The target was the mRNA interferase of Protofrankia, with the sequence: MTPGEVLLVDLDPVAGNEQGGLRPVVVISNTGYDQLVAGRLLVVCPITSRDRALAHHVPVTRAPTHRLNRPSWVMCEQPRTISSRRVSRRLGTLAPTDIDQVAVVVRRLLHHE

The starting antibody Fv, numbered sequentially along each chain, was: VH: EVQLVESGGGLVQPKGSLKLSCAASGFTFSTFGMNWVRQAPGKGLEWVARIRSKANNYVTYYADSVKDRFTISRDDSQSMLYLQMNNLKTEDTAMYYCVRGSLEYWGQGTSVTVSS VL: DIQMTQSPASLSASVGETVTITCRASGNVDEDLAWFQQKQGKSPQLLVYNAGFLLDGVPSRFSGSGSGTQYSLKINSLQPEDFGSYYCQHQDGNLFTFGGGTKLEIK

The two are predicted to dock like this:
């Protein structure tokens, strides 16, 4: 899986103190990492349909390359590693400009100002 | 393709016992939580029980209506889900569905009738 | 414990009409809400997850919306295959709760 792929994943929560259920996510791990772990692990950011007007929430451009069917935002502050076996379905790929913007925002959050 | 095939339903008398099975294929069974959901004739859907994945120590959860009477279990080596139903009541009469994860894949169901 | 109240319990409509089914939660479910369709004699099928995202293969005439405690499923331009029962569902960690259902019948 490559950066910008949109996935539906099934999170398996611990008793009431972790978020569970079906969640759309975008892959942010690069192809080098994907090869290193033989596709077994993915680093992803969750996608929300709620506009919270936060600078680190990247709006998703509507595009024929993905099937997010309502206004959506990538929550770049919440990267997480998941097993690729938790992938329920593939929903396509973000527009290239959105992939680039997500990468910019994630890098910025990892460097303090 | 994901497949869930339930079996073991049938007619049973009140206070009797029955064990349902669900054969899973097309996915890595051991990484998903699994559920039983039931539907009484002409009624709505009722979640019955959940068993977590191996990574989460197979922790189990039950609806209040079935606690202490039903036991959910799994065998990851055979990709099987089970529901042991004891002390059955007429209100347990329902179609029982094997359901993966956060309820995104459903079997076809197996029918249980509890009647004298 | 979160309870889901679905309305109406039954609804008659004609092909081509637009209908709305509502689901009210007893507390904030923060968009952790799904919609299921069950055609007569069939297993339930997931339509909508996370309040408004359609599962792959679900027609675009379906739409989910809402936030907090109030949610709805809208079906535009009803087709013959849309008649059946609809259920909202909330997942609270490892516990699952269904609404009482809405039976959508042809007028």

All structures and all gains or losses in binding were computed predictions, and none was checked by experiment.

The first step, VL L55G, came out behind the starting design in the prediction and was discarded. This CDR-L2 leucine had rested against target R89, whereas the glycine variant could not be placed reliably on the target. Removing the side chain may have cost useful packing or loosened the loop.

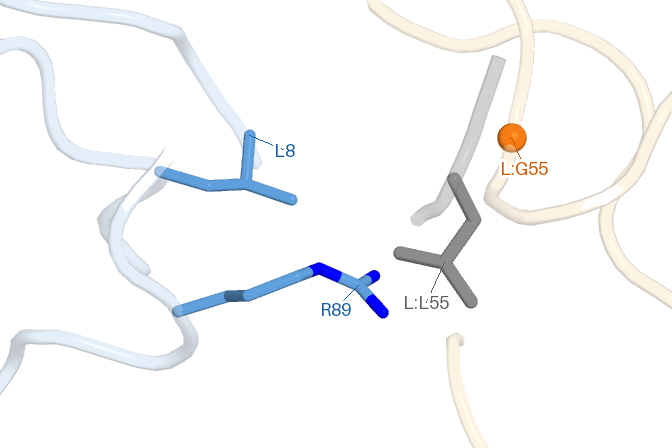
VL L55G beside target L8 and R89, with the old side chain in gray, the new residue in orange and target residues in blue. These views use one predicted model apiece and draw its polar contacts as dashes; some don't hold up in repeat predictions, and the text doesn't count them.

VH G101N left predicted affinity about where it was. The CDR-H3 glycine had only grazed target D10, while asparagine packed against D10 and hydrogen-bonded to it and to the target L11 backbone. Among other shifts, VH R100 gained a salt bridge to D10 and the VH T31 backbone bonded to target R86, but VH S102 lost its backbone bond to D10. Gains and losses may have cancelled, and glycine was retained.

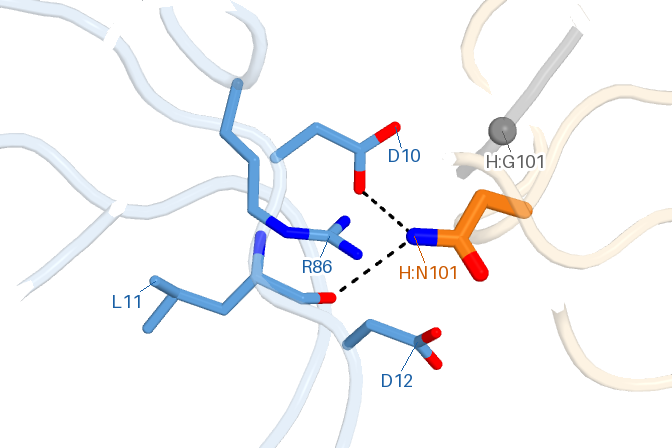
VH G101N with target D10, L11, D12 and R86.

With VL G52K, predicted affinity fell, and the parent was kept. The CDR-L2 glycine had lain at the fringe of target N69 and R70. No dependable pose emerged for the variant, so the cause remained uncertain, although a long, positive side chain would plausibly be unwelcome beside an arginine.

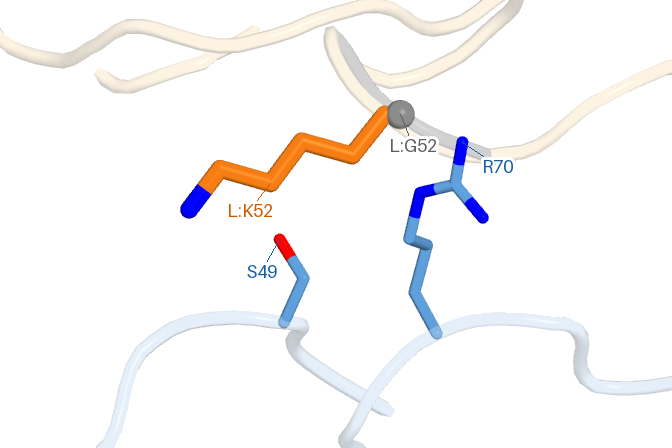
VL G52K near target S49 and R70.

VL L55F finished level with the parent in the prediction and was not adopted. Phenylalanine packed against target L8 in place of R89, which VL D56 now touched, and the hydrogen bond from VL E31 moved from target S49 to T48. The site apparently had room for a ring, but exchanging packing partners brought no evident benefit.

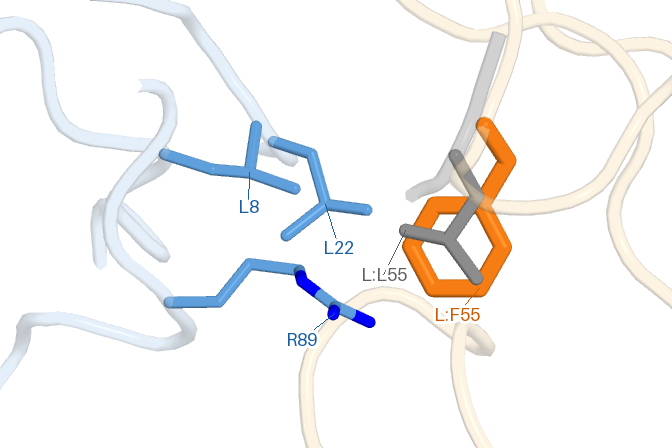
VL L55F with target L8, L22 and R89.

By the model, VH S102L was far less likely to bind. The CDR-H3 serine had hydrogen-bonded to target D10 through its backbone and hydroxyl while lying against target G21. The leucine variant had no reliable pose. Leucine is bulkier and lacks a hydroxyl, so it probably suited this close, polar site poorly. Serine stayed.

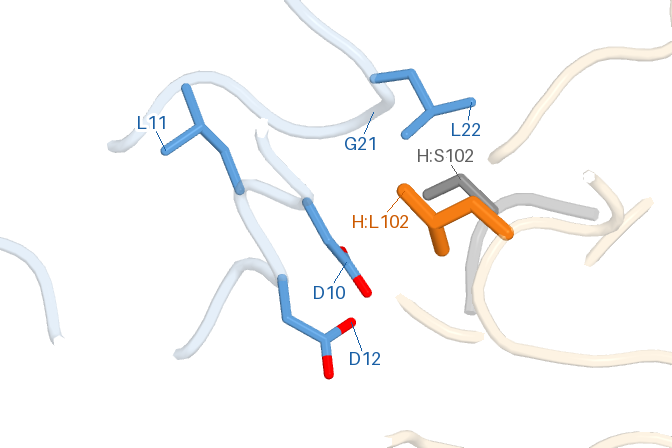
VH S102L among target D10, L11, D12, G21 and L22.

Predicted affinity rose with VH T31I, which became the new parent. Like threonine, this CDR-H1 isoleucine packed against target R85, and its backbone also bonded to target R86. Farther away, VH E104 exchanged an unfavorable approach to target D10 for a hydrogen bond to target S88 and a salt bridge to target R89, which VL D56 also came to touch. A larger nonpolar side chain may have fitted the aliphatic stem of R85 better, though the relief of charge repulsion could also have contributed.

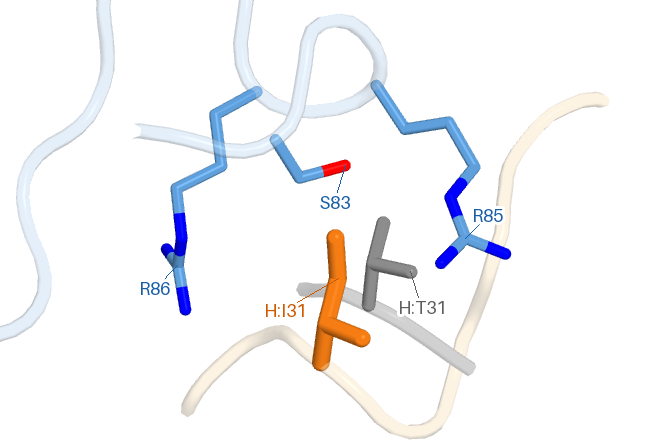
VH T31I beside target S83, R85 and R86.

The next step, VL D56N, made no appreciable difference to predicted binding. The neutral amide in CDR-L2 still lay against target R89 but gave up the salt bridge to target R67, suggesting that this ion pair added little. The aspartate was kept.

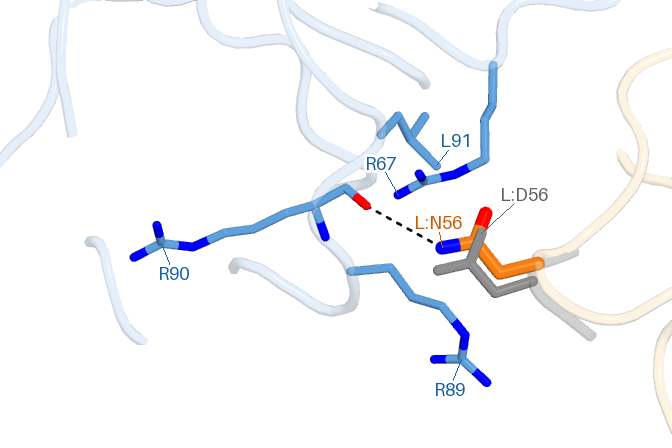
VL D56N with target R67, R89, R90 and L91.

VH T28S + VL F53Y came out ahead in the prediction, and both substitutions were carried forward. In CDR-H1, serine preserved the packing against target R85 and added a hydrogen bond to it. In CDR-L2, tyrosine kept the ring's contacts with target P24, S49, L68 and R70 while bonding to target S72. The VL G52 backbone also gained a bond to target N69, and VL E31 lost its packing with target R50. Adding polar bonds to existing packing probably helped, but the step did not separate the contributions of the substitutions.

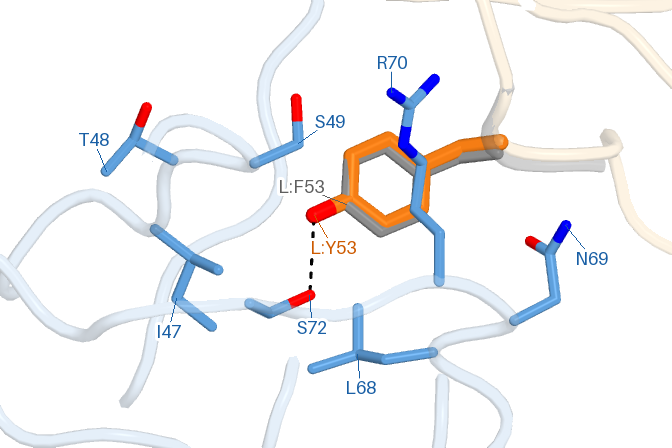
VL F53Y among target I47, T48, S49, L68, N69, R70 and S72.

VH I31G sent predicted affinity sharply down and was dropped. Glycine made no lasting contact with the target, forfeiting the packing against R85 and the backbone bond to R86. VH F32 came into contact with target R85, evidently without compensating. The order of isoleucine, then threonine, then glycine suggested that nonpolar bulk mattered here.

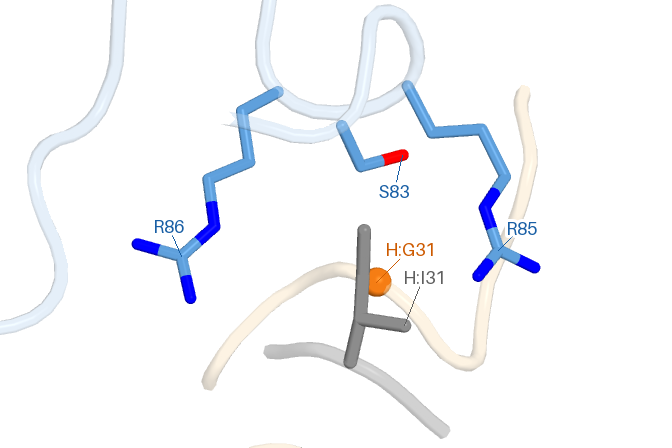
VH I31G beside target S83, R85 and R86.

The prediction was essentially unmoved by VH S53N, and serine remained. This CDR-H2 residue had merely brushed target D12, and asparagine made similarly faint contact with target D12 and R86. Neither side chain seemed engaged enough to matter.

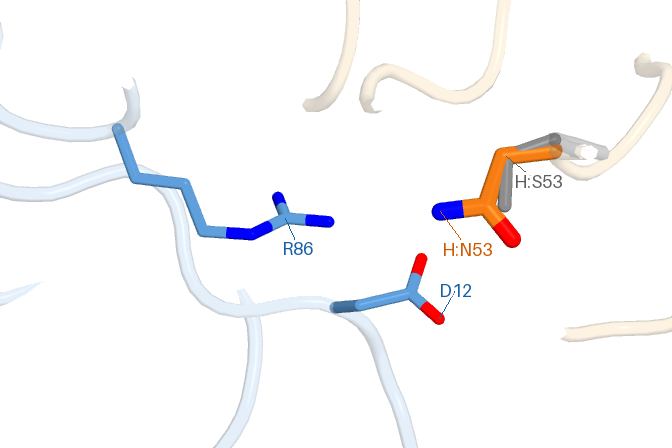
VH S53N near target D12 and R86.

VH S28Y was about as likely to bind as the parent, by the model, and was not taken up. Tyrosine lay against target R85 without serine's hydrogen bond, while VL E31 regained its contact with target R50. The bond to R85 thus appeared dispensable, which hinted, without proving, that VL F53Y had mattered more in the earlier pair.

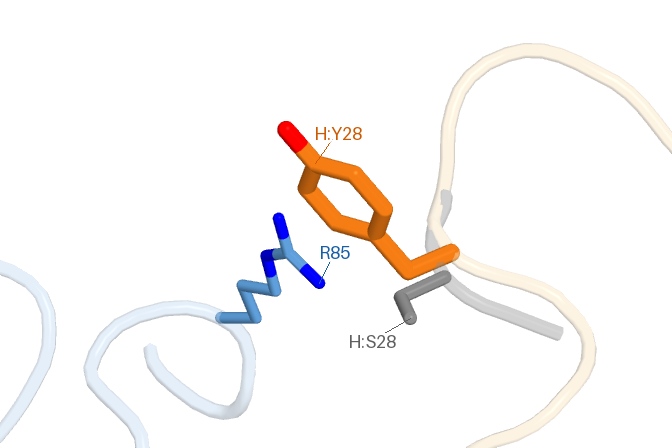
VH S28Y beside target R85.

With VL L55Y, predicted affinity rose, and the variant replaced the parent. Leucine had by then been only in marginal contact with target L8 and R89. Tyrosine packed against L8 and hydrogen-bonded to R89, and the adjacent VL D56 formed a salt bridge with the same arginine. Since phenylalanine had reached L8 without benefit, the hydroxyl was the likely difference, although that comparison involved an earlier parent.

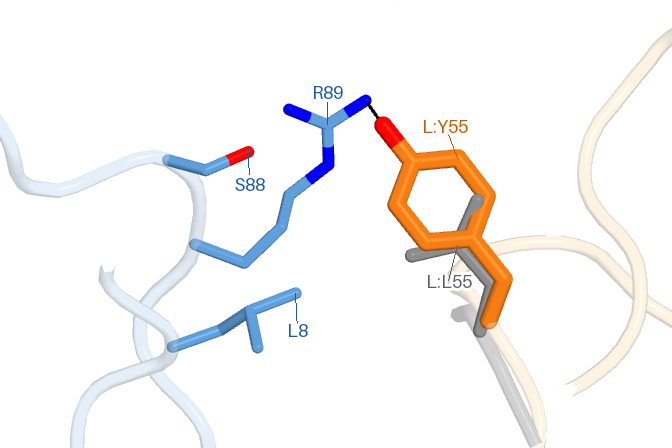
VL L55Y with target L8, S88 and R89.

VH G33A + VH R50K drew level with the parent in the prediction, and neither substitution was kept. Position 33 in CDR-H1 had no persistent target contact as either residue. In CDR-H2, lysine failed to maintain arginine's salt bridge to target D12. That loss may have been tolerable because VH R52 and VH N56 still held D12, though an offsetting effect of the alanine could not be excluded.

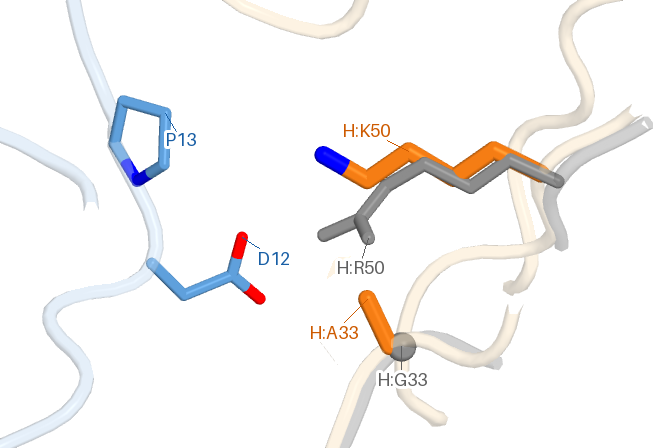
VH G33A + VH R50K near target D12 and P13.

VL D30W fell far behind in the prediction and was rejected. The CDR-L1 aspartate had formed salt bridges with target R50 and R52, whereas tryptophan only leaned against target R50. New packing between VH S102 and target L22 did not offset the change. This basic patch appeared to need an opposite charge more than a large aromatic surface.

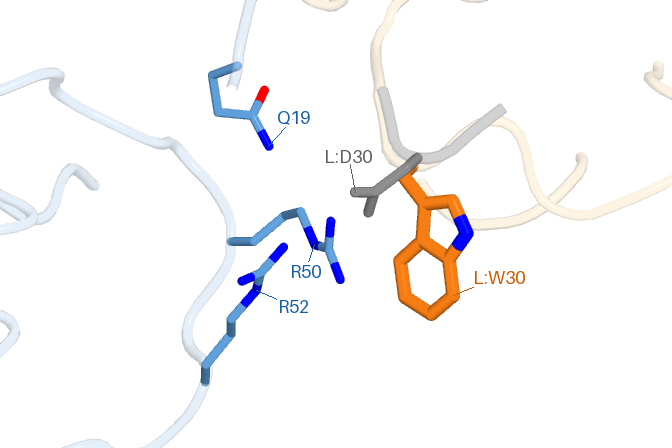
VL D30W with target Q19, R50 and R52.

Predicted affinity fell with VH E104L + VL Y53L, leaving the parent in place. In CDR-H3, leucine still touched target L22 but could not supply glutamate's hydrogen bond to target S88. In CDR-L2, leucine kept contact with target P24 and R70 but lost S49, L68 and the bond to S72. The VL L54 backbone also released target N69, although VL Y55 gained packing against target R89. Either substitution, or both, could have caused the decline.

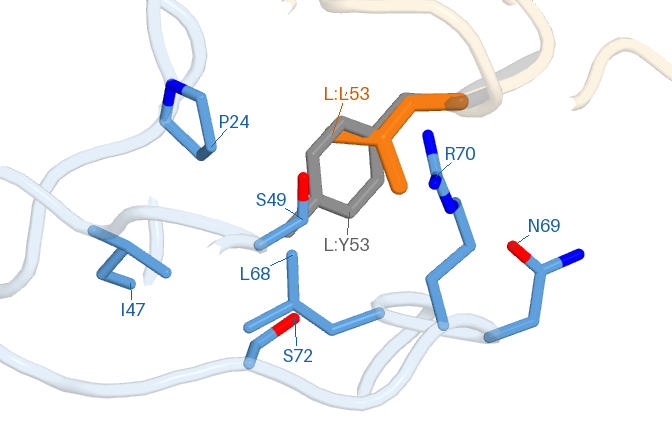
VL Y53L among target P24, I47, S49, L68, N69, R70 and S72.

VL D30Y + VL L55Y's replacement, Y55E, made binding much less likely by the model, and neither was retained. In the parent, VL D30 had paired with target R50 and R52, and VL Y55 had engaged target L8 and R89. The variant could not be positioned with confidence, so its contacts were unknown. Losing the charge at VL 30 was consistent with the tryptophan result, but losing the ring at VL 55 might have been just as costly.

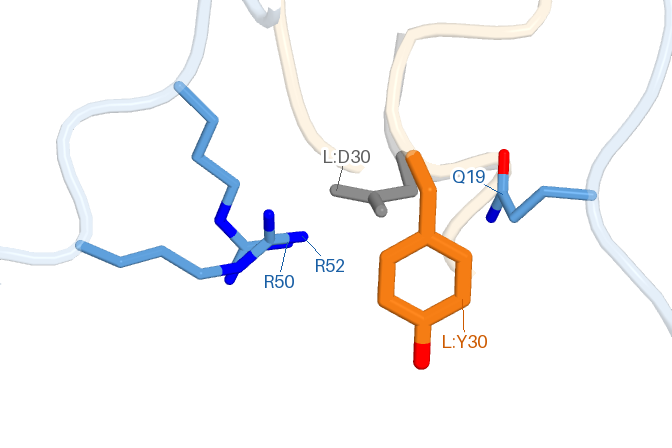
VL D30Y, overlaid on the parent's pose, with target Q19, R50 and R52.

The best design overall carried VH T28S + VH T31I + VL F53Y + VL L55Y. It came out far ahead of the starting design in the prediction, with a confidently modelled interface.

Its sequence was: VH: EVQLVESGGGLVQPKGSLKLSCAASGFSFSIFGMNWVRQAPGKGLEWVARIRSKANNYVTYYADSVKDRFTISRDDSQSMLYLQMNNLKTEDTAMYYCVRGSLEYWGQGTSVTVSS VL: DIQMTQSPASLSASVGETVTITCRASGNVDEDLAWFQQKQGKSPQLLVYNAGYLYDGVPSRFSGSGSGTQYSLKINSLQPEDFGSYYCQHQDGNLFTFGGGTKLEIK

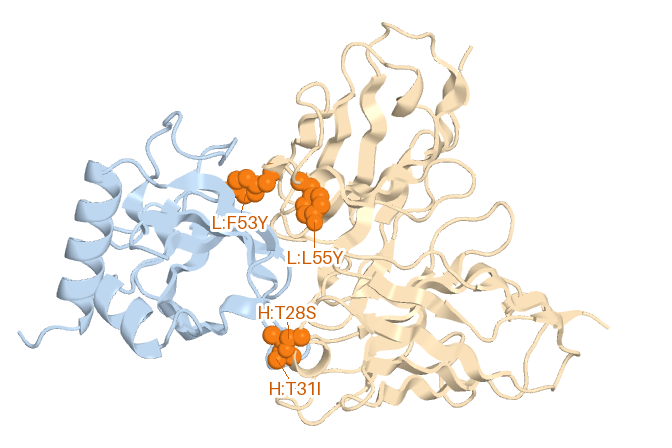
The whole final complex, with the target in pale blue, the binder in pale orange and the side chains that differ from the start as orange spheres.

Taken together, the predictions favored a binder that combined packing with well-placed polar groups. In VH, this meant a nonpolar isoleucine at 31 against target R85 and a small hydrogen-bonding serine at 102 beside target D10 and G21. In VL, it meant an acidic residue at 30 facing target R50 and R52, a tyrosine at 55 spanning target L8 and R89, and probably a tyrosine at 53 reaching target S72, although that position was never varied alone. VH R52 and N56 at target D12, VL D32 at target R23 and VL Y49 at target L8 and P24 also supported the modelled interface but went untested.

VH 28, VH 53, VH 101, VL 56 and the pair VH 33 and VH 50 tolerated substitution with little predicted effect, so a bond gained or lost was not by itself a reliable guide. The predictions disfavored glycine at VH 31 or VL 55, leucine at VH 102, lysine at VL 52, an aromatic ring in place of the charge at VL 30, and simultaneous leucines at VH 104 and VL 53.